# Side chains at the interface between a minibinder and a CENP-V/GFA domain

The surface covered by the binder combined an exposed stretch of charged and polar residues, strands bearing nonpolar side chains, and a proline-rich tail. It belonged to a CENP-V/GFA domain-containing protein from the fungal order Onygenales.

Target sequence: MTSVPGKCHCGQIEWTVKLADQEKSHILCHCDACKIVNGGEFTLNQVIPEENFKLEKGEPSKYTYKGDSGNPVHCFFCPTCSTHIYHHQTALGPKYIIRTAALAGSKEWPVGAEIYCKDNLKWFPKIAETTFPAAPPS

The 64-residue helical minibinder started as: GAEDEARRLFKAYKEDDSEETRKRLYDLAMRNGISESKARAFAALMPNFKTAEEAVRLFKRLLQ

Folding the sequences together gives this model.
Amino acid sequence: MTSVPGKCHCGQIEWTVKLADQEKSHILCHCDACKIVNGGEFTLNQVIPEENFKLEKGEPSKYTYKGDSGNPVHCFFCPTCSTHIYHHQTALGPKYIIRTAALAGSKEWPVGAEIYCKDNLKWFPKIAETTFPAAPPS
Amino acid sequence: GAEDEARRLFKAYKEDDSEETRKRLYDLAMRNGISESKARAFAALMPNFKTAEEAVRLFKRLLQ
């Protein structure tokens, strides 16, 4: 495993994530919550154990909504520049869903899967071989 | 067989989510001729799976 640094757009918040080489990929989420919260077509994600995340500098703010399971989803973001850092879907237990776009080198990473494809905008093409209409194992 | 191994490795992953257990899932997929893209998906999506049978079902789907 290597430590991969992340930094919000304004630089006030810095973190590191421990990732193995095969974990250096994006999971695309097309759910309506991701599109509204992010302001785009999808979010870029990777799921890690909590202990593989380390906050290095700054203090994220938290926004909470109720996920499809009825359990809380806690979103952590920079209050100055709005960069999302990770989400904690409480239904997954002690795992963080890391936003991968701000991770160093992530522009080179492949897409591993797409989830919530039932919510794709009509014009959006299939990107990954492995797709799910909602959350796995759907 | 490979399905029995997938079941066993998923159970090990559920007991200890670590670099080693995630890598074993990835390596199993690669050894069985699953493309790297699909092997990454197999290892990365395990947090969403509750049972070994669900994991085996994905493994079988990816072999196709």

All structures and binding outcomes came from building and evaluating interfaces on a computer, and none was measured. Each variant was compared with its parent, the best design up to that point. Edits always refer to the binder.

## Arg40Met

Arg40, in binder helix 3, hydrogen-bonded to the target backbone at Asp21, Gln22 and Lys24 and rested against target Gln22 and Pro110. With methionine there, the variant ranked far lower. No reliable bound structure emerged, but methionine lacks arginine's hydrogen-bond donors, which probably anchored this stretch of backbone.

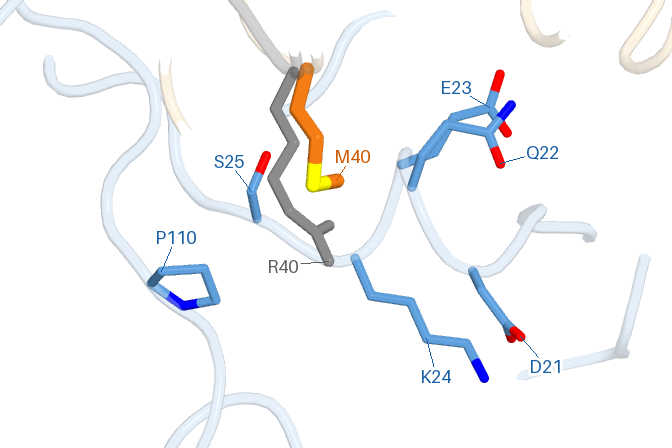
Arg40Met laid onto the parent's pose, with the old side chain gray, the new one orange, and target residues, including Asp21, Gln22 and Lys24, blue. Throughout, dashed lines are the polar contacts of just the one model drawn; a bond that most other predictions lack is treated as absent in the text.

## Asp17Asn

From a binder loop, Asp17 formed a salt bridge with target Lys95. The asparagine variant was predicted to bind worse, and its placement was uncertain. Asparagine is similar in size but neutral, suggesting that the charge mattered.

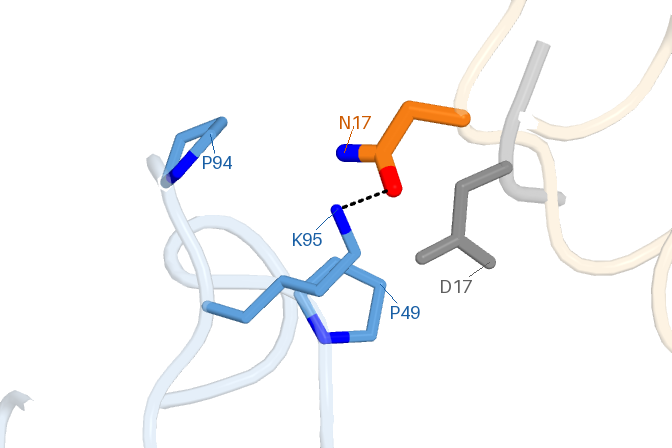
Asp17Asn beside target Pro49, Pro94 and Lys95.

## Arg40Gly

Glycine removed the side chain through which binder Arg40 held the target backbone around Gln22. The edit was computed to be strongly unfavorable. The model could not settle on a complex; lost hydrogen bonds were again a likely cause, and glycine may also have loosened the helix.

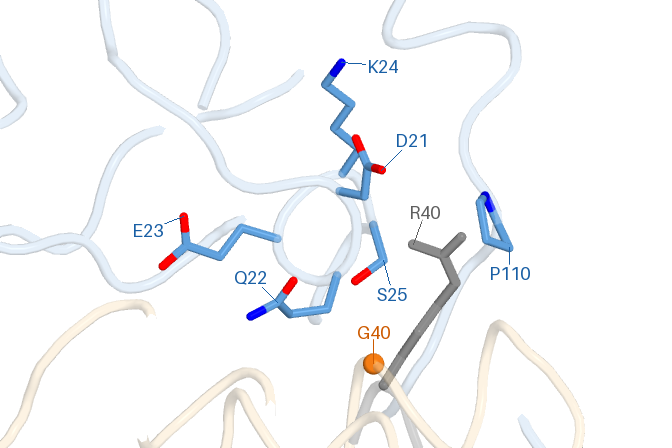
Arg40Gly with target Asp21 through Ser25 and Pro110.

## Lys38Met

Binder Lys38, in helix 3, lay against target Glu129. Methionine made the design much less likely to bind, by the model, and left no dependable pose. Although the parent showed no salt bridge here, a positive charge may have suited the acidic neighbor.

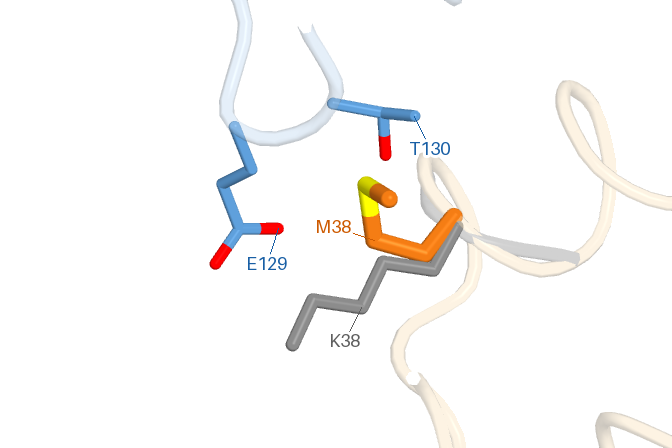
Lys38Met laid onto the parent's pose near target Glu129 and Thr130.

## Arg22Gln

In binder helix 2, Arg22 made a salt bridge with target Glu23 and a hydrogen bond to the backbone of target Val47. It also touched the target's Pro49 and sat near its like-charged Lys95. The glutamine variant ranked lower. Its contacts were unresolved, but losing the salt bridge plausibly outweighed any relief from repulsion.

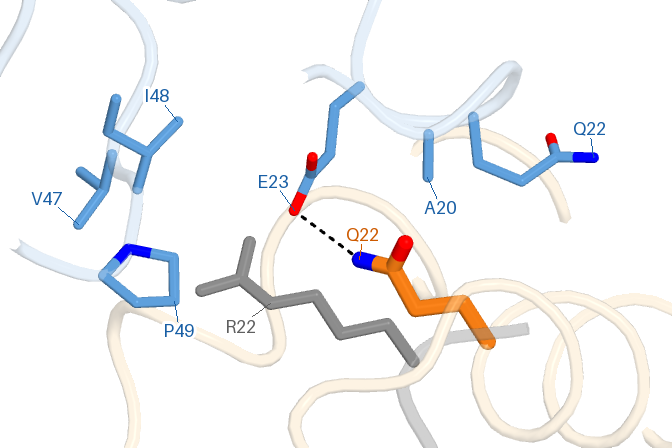
Arg22Gln among target Glu23, Val47 and Pro49.

## Asp17Leu

Leucine replaced the binder aspartate that paired with target Lys95. Predicted binding was far worse, with no trustworthy arrangement of the chains. Both replacements at this position removed the charge, and leucine's additional loss of polarity may explain its larger penalty.

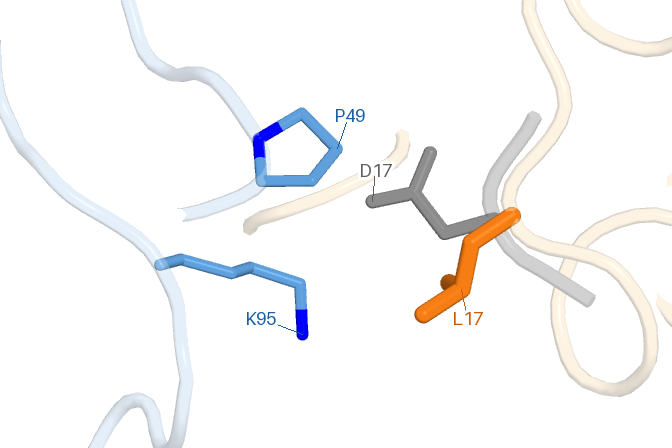
Asp17Leu near target Pro49 and Lys95.

## Tyr13Asp

Tyr13, in binder helix 1, only grazed target Lys95. Aspartate was computed to be highly unfavorable, and the binder could not be placed with confidence. So faint a contact did not explain the result; perhaps the ring supported the binder's own fold.

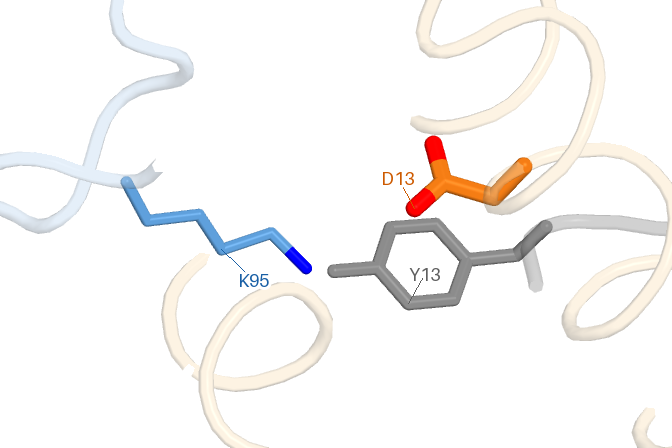
Tyr13Asp with target Lys95.

## Glu19Ser

Glu19, in binder helix 2, leaned on target Met1 and hydrogen-bonded to its backbone. The serine variant ranked far higher and became the parent.

Ser19 still touched target Met1 but now hydrogen-bonded to target Glu23, while binder Lys23 gained contact with target Gln22. A small, neutral hydroxyl group probably suited the neighborhood of Glu23 better than another negative charge.

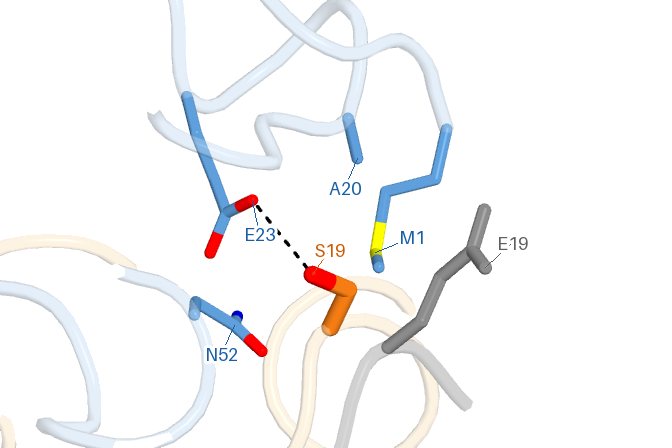
Glu19Ser amid target Met1, Ala20, Glu23 and Asn52.

## Tyr26His

Further along binder helix 2, Tyr26 rested on target Gln22. Histidine in its place was predicted to make binding much worse. The smaller ring kept that contact, and binder Ser19 even gained a backbone hydrogen bond with target Gln22, so the contacts did not account for the drop.

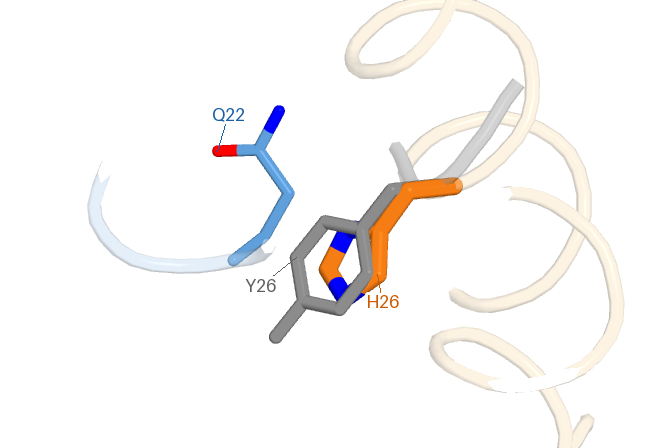
Tyr26His next to target Gln22.

## Ser19Phe

Phenylalanine replaced binder Ser19, which touched target Met1 and hydrogen-bonded to target Glu23. This variant ranked far below its parent. The ring met target Met1 and Ala20, but the hydrogen bond disappeared, as did the contact between binder Lys23 and target Gln22. As with glutamate, a larger side chain seemed a poorer fit than serine.

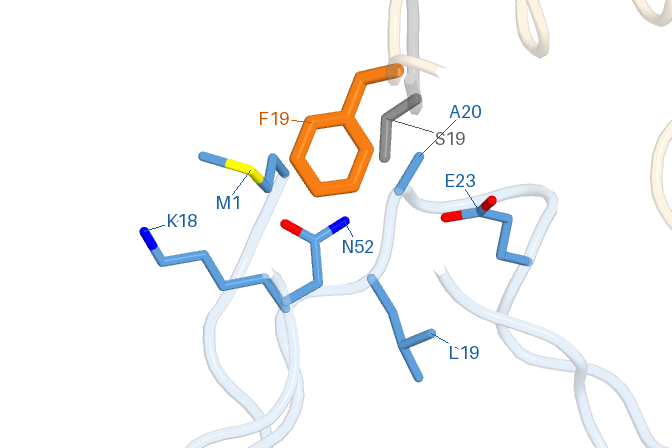
Ser19Phe with target Met1, Ala20 and Glu23.

## Ser35Thr

Ser35, in a binder loop, hydrogen-bonded to target Glu129. Threonine left the ranking essentially unchanged, and the parent was kept. The hydrogen bond persisted, suggesting that either hydroxyl group could serve.

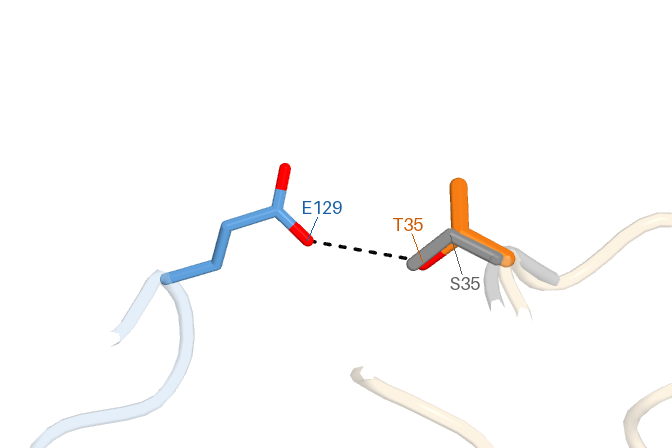
Ser35Thr beside target Glu129.

## Arg61His

From binder helix 4, Arg61 donated a hydrogen bond to the backbone of target Thr131. The model rated the histidine variant less likely to bind. His61 made no consistent contact with the target, presumably because it was too short to span the gap.

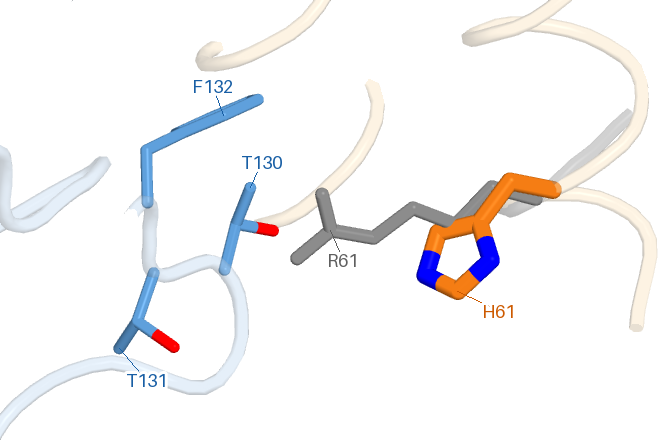
Arg61His near target Thr130, Thr131 and Phe132.

## Arg40Met in the Ser19 parent

Methionine again replaced binder Arg40, which still bonded to the target backbone at Asp21, Gln22 and Lys24. The edit was computed to be strongly unfavorable here too, and yielded no reliable pose. Ser19 apparently could not compensate for the missing arginine.

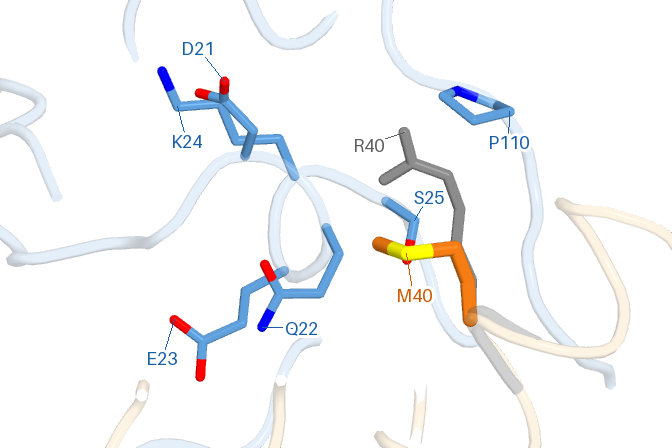
Arg40Met laid onto the parent's pose, with target Asp21 through Ser25 and Pro110.

## Asn48Phe

Asn48, in binder helix 3, sat against target Pro136. With phenylalanine, the design was predicted to bind better, and the edit was carried forward alongside Ser19.

Phe48 kept the proline contact and also reached target Val47 and Leu92. The ring likely covered this nonpolar patch more effectively than a short, polar amide could.

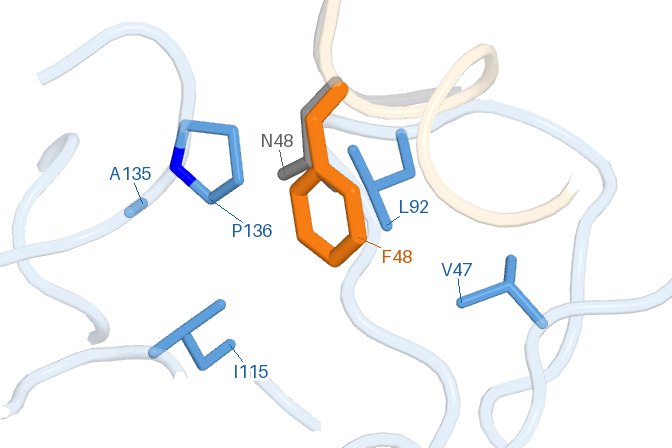
Asn48Phe among target Val47, Leu92, Ile115 and Pro136.

## Ala44Asn

One turn earlier in binder helix 3, Ala44 lightly brushed target Ile27 and Gln46. The asparagine variant ranked higher and took over as parent.

Asn44 hydrogen-bonded to the target's Ser25 and Gln22 backbone and lay against its Gln46, while binder Leu45 gained contact with target Ile27. The amide appeared to reach polar partners that alanine's methyl group could not engage.

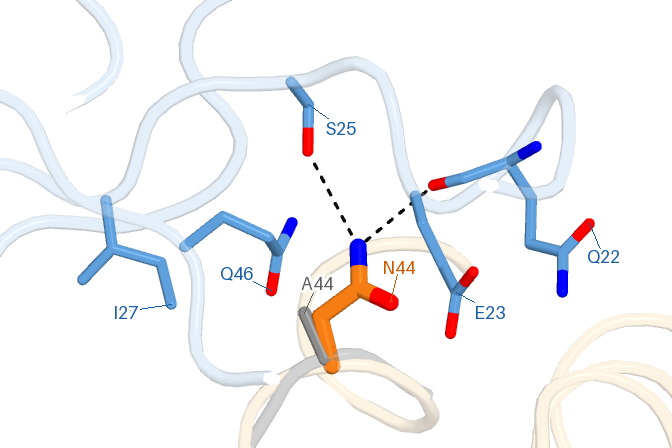
Ala44Asn with target Gln22, Ser25, Ile27 and Gln46.

## Ser37Thr

Binder Ser37, in helix 3, made only glancing contact with target Val111, Gly112 and Glu129. Threonine was computed to be roughly neutral and was not retained. It still skimmed Val111 and Gly112. Binder Lys38 gained a salt bridge with target Glu129, but binder Ser35 and Asn44 lost their hydrogen bonds to target Glu129 and Ser25, respectively. These changes may have offset each other.

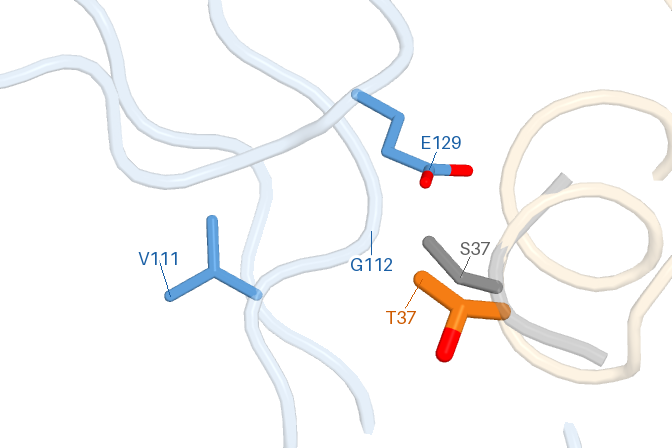
Ser37Thr near target Val111, Gly112 and Glu129.

## Arg22Asn

Asparagine replaced binder Arg22, which paired with target Glu23 and bonded to the target's Val47 backbone. The variant was predicted to bind worse.

Asn22 instead hydrogen-bonded to target Gln22 and merely touched Glu23. Binder Asp17 lay against target Lys95 and near the like-charged target Glu51, and binder Asn44 lost its bond to target Ser25. Together with the glutamine variant, this suggested a need for arginine's charge and reach.

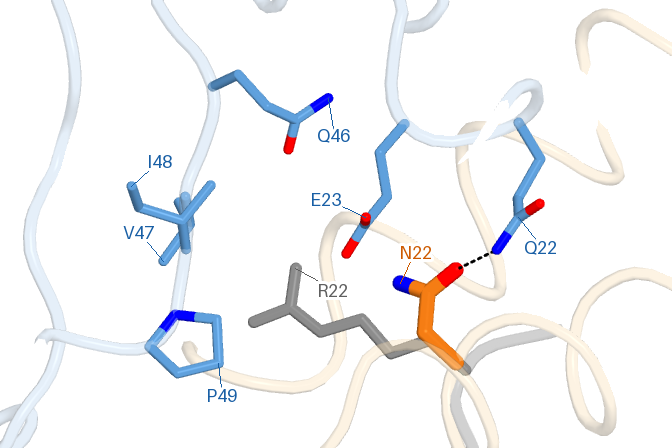
Arg22Asn among target Gln22, Glu23 and Val47.

## Phe49Trp

Phe49, in a binder loop, lay across target Pro136 and Pro137. Tryptophan sent the variant far lower in the ranking. It kept both prolines and added target Phe132, so the contacts offered no clear explanation, though the larger ring may have been hard to accommodate.

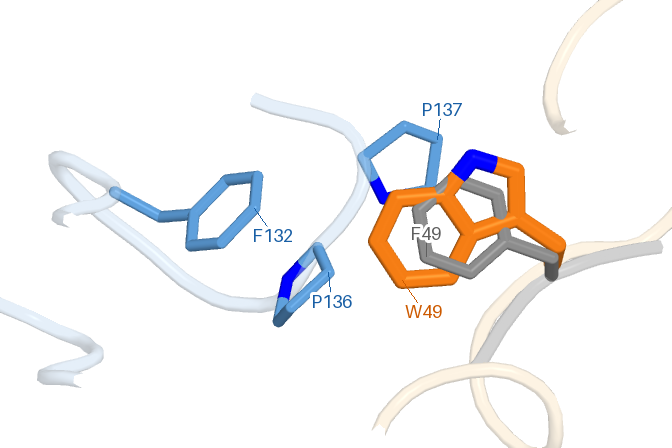
Phe49Trp beside target Phe132, Pro136 and Pro137.

## Glu19Ser/Ala44Asn/Asn48Phe

The best design overall carried Glu19Ser/Ala44Asn/Asn48Phe. It ranked far higher than the start, and its interface was predicted with confidence.

Final sequence: GAEDEARRLFKAYKEDDSSETRKRLYDLAMRNGISESKARAFANLMPFFKTAEEAVRLFKRLLQ

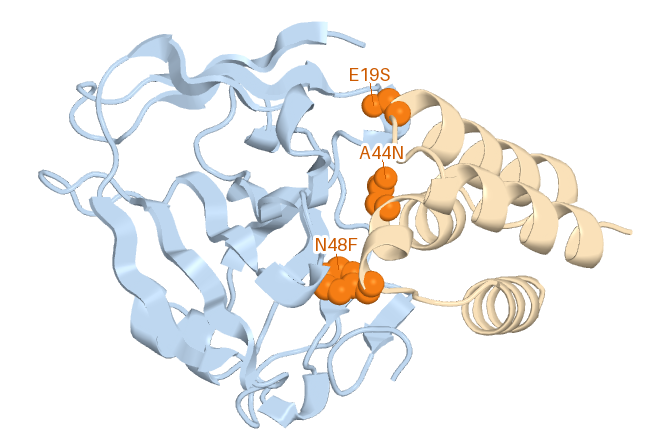
The whole final complex, with the target pale blue, the binder pale orange, and side chains that differ from the start as orange spheres.

## What this target wanted from a binder

Along the target's polar stretch from Asp21 to Ser25, the predictions favored well-matched hydrogen-bonding side chains: arginine at binder positions 40 and 22, a small serine at 19 and asparagine at 44. Tyrosine was preferred to histidine at binder position 26, against target Gln22.

On the nonpolar surface, they favored phenylalanine at binder position 48, against target Val47, Leu92 and Pro136, and at 49, against the tail prolines. Binder Leu45 and Leu58 contacted target Phe132 but were never varied. Elsewhere, the preferred binder had an acidic Asp17 facing target Lys95, a basic Lys38 and a hydroxyl at 35 near target Glu129, and a long Arg61 reaching the target backbone.

The predictions argued against neutralizing the binder's charges at 17, 22, 38, 40 or 61, placing a bulky or acidic residue at 19, exchanging Tyr13 for aspartate, or enlarging Phe49 to tryptophan. Extra contact alone did not ensure better predicted binding; the favored side chains appeared to match both the space and the chemistry of the target surface opposite them.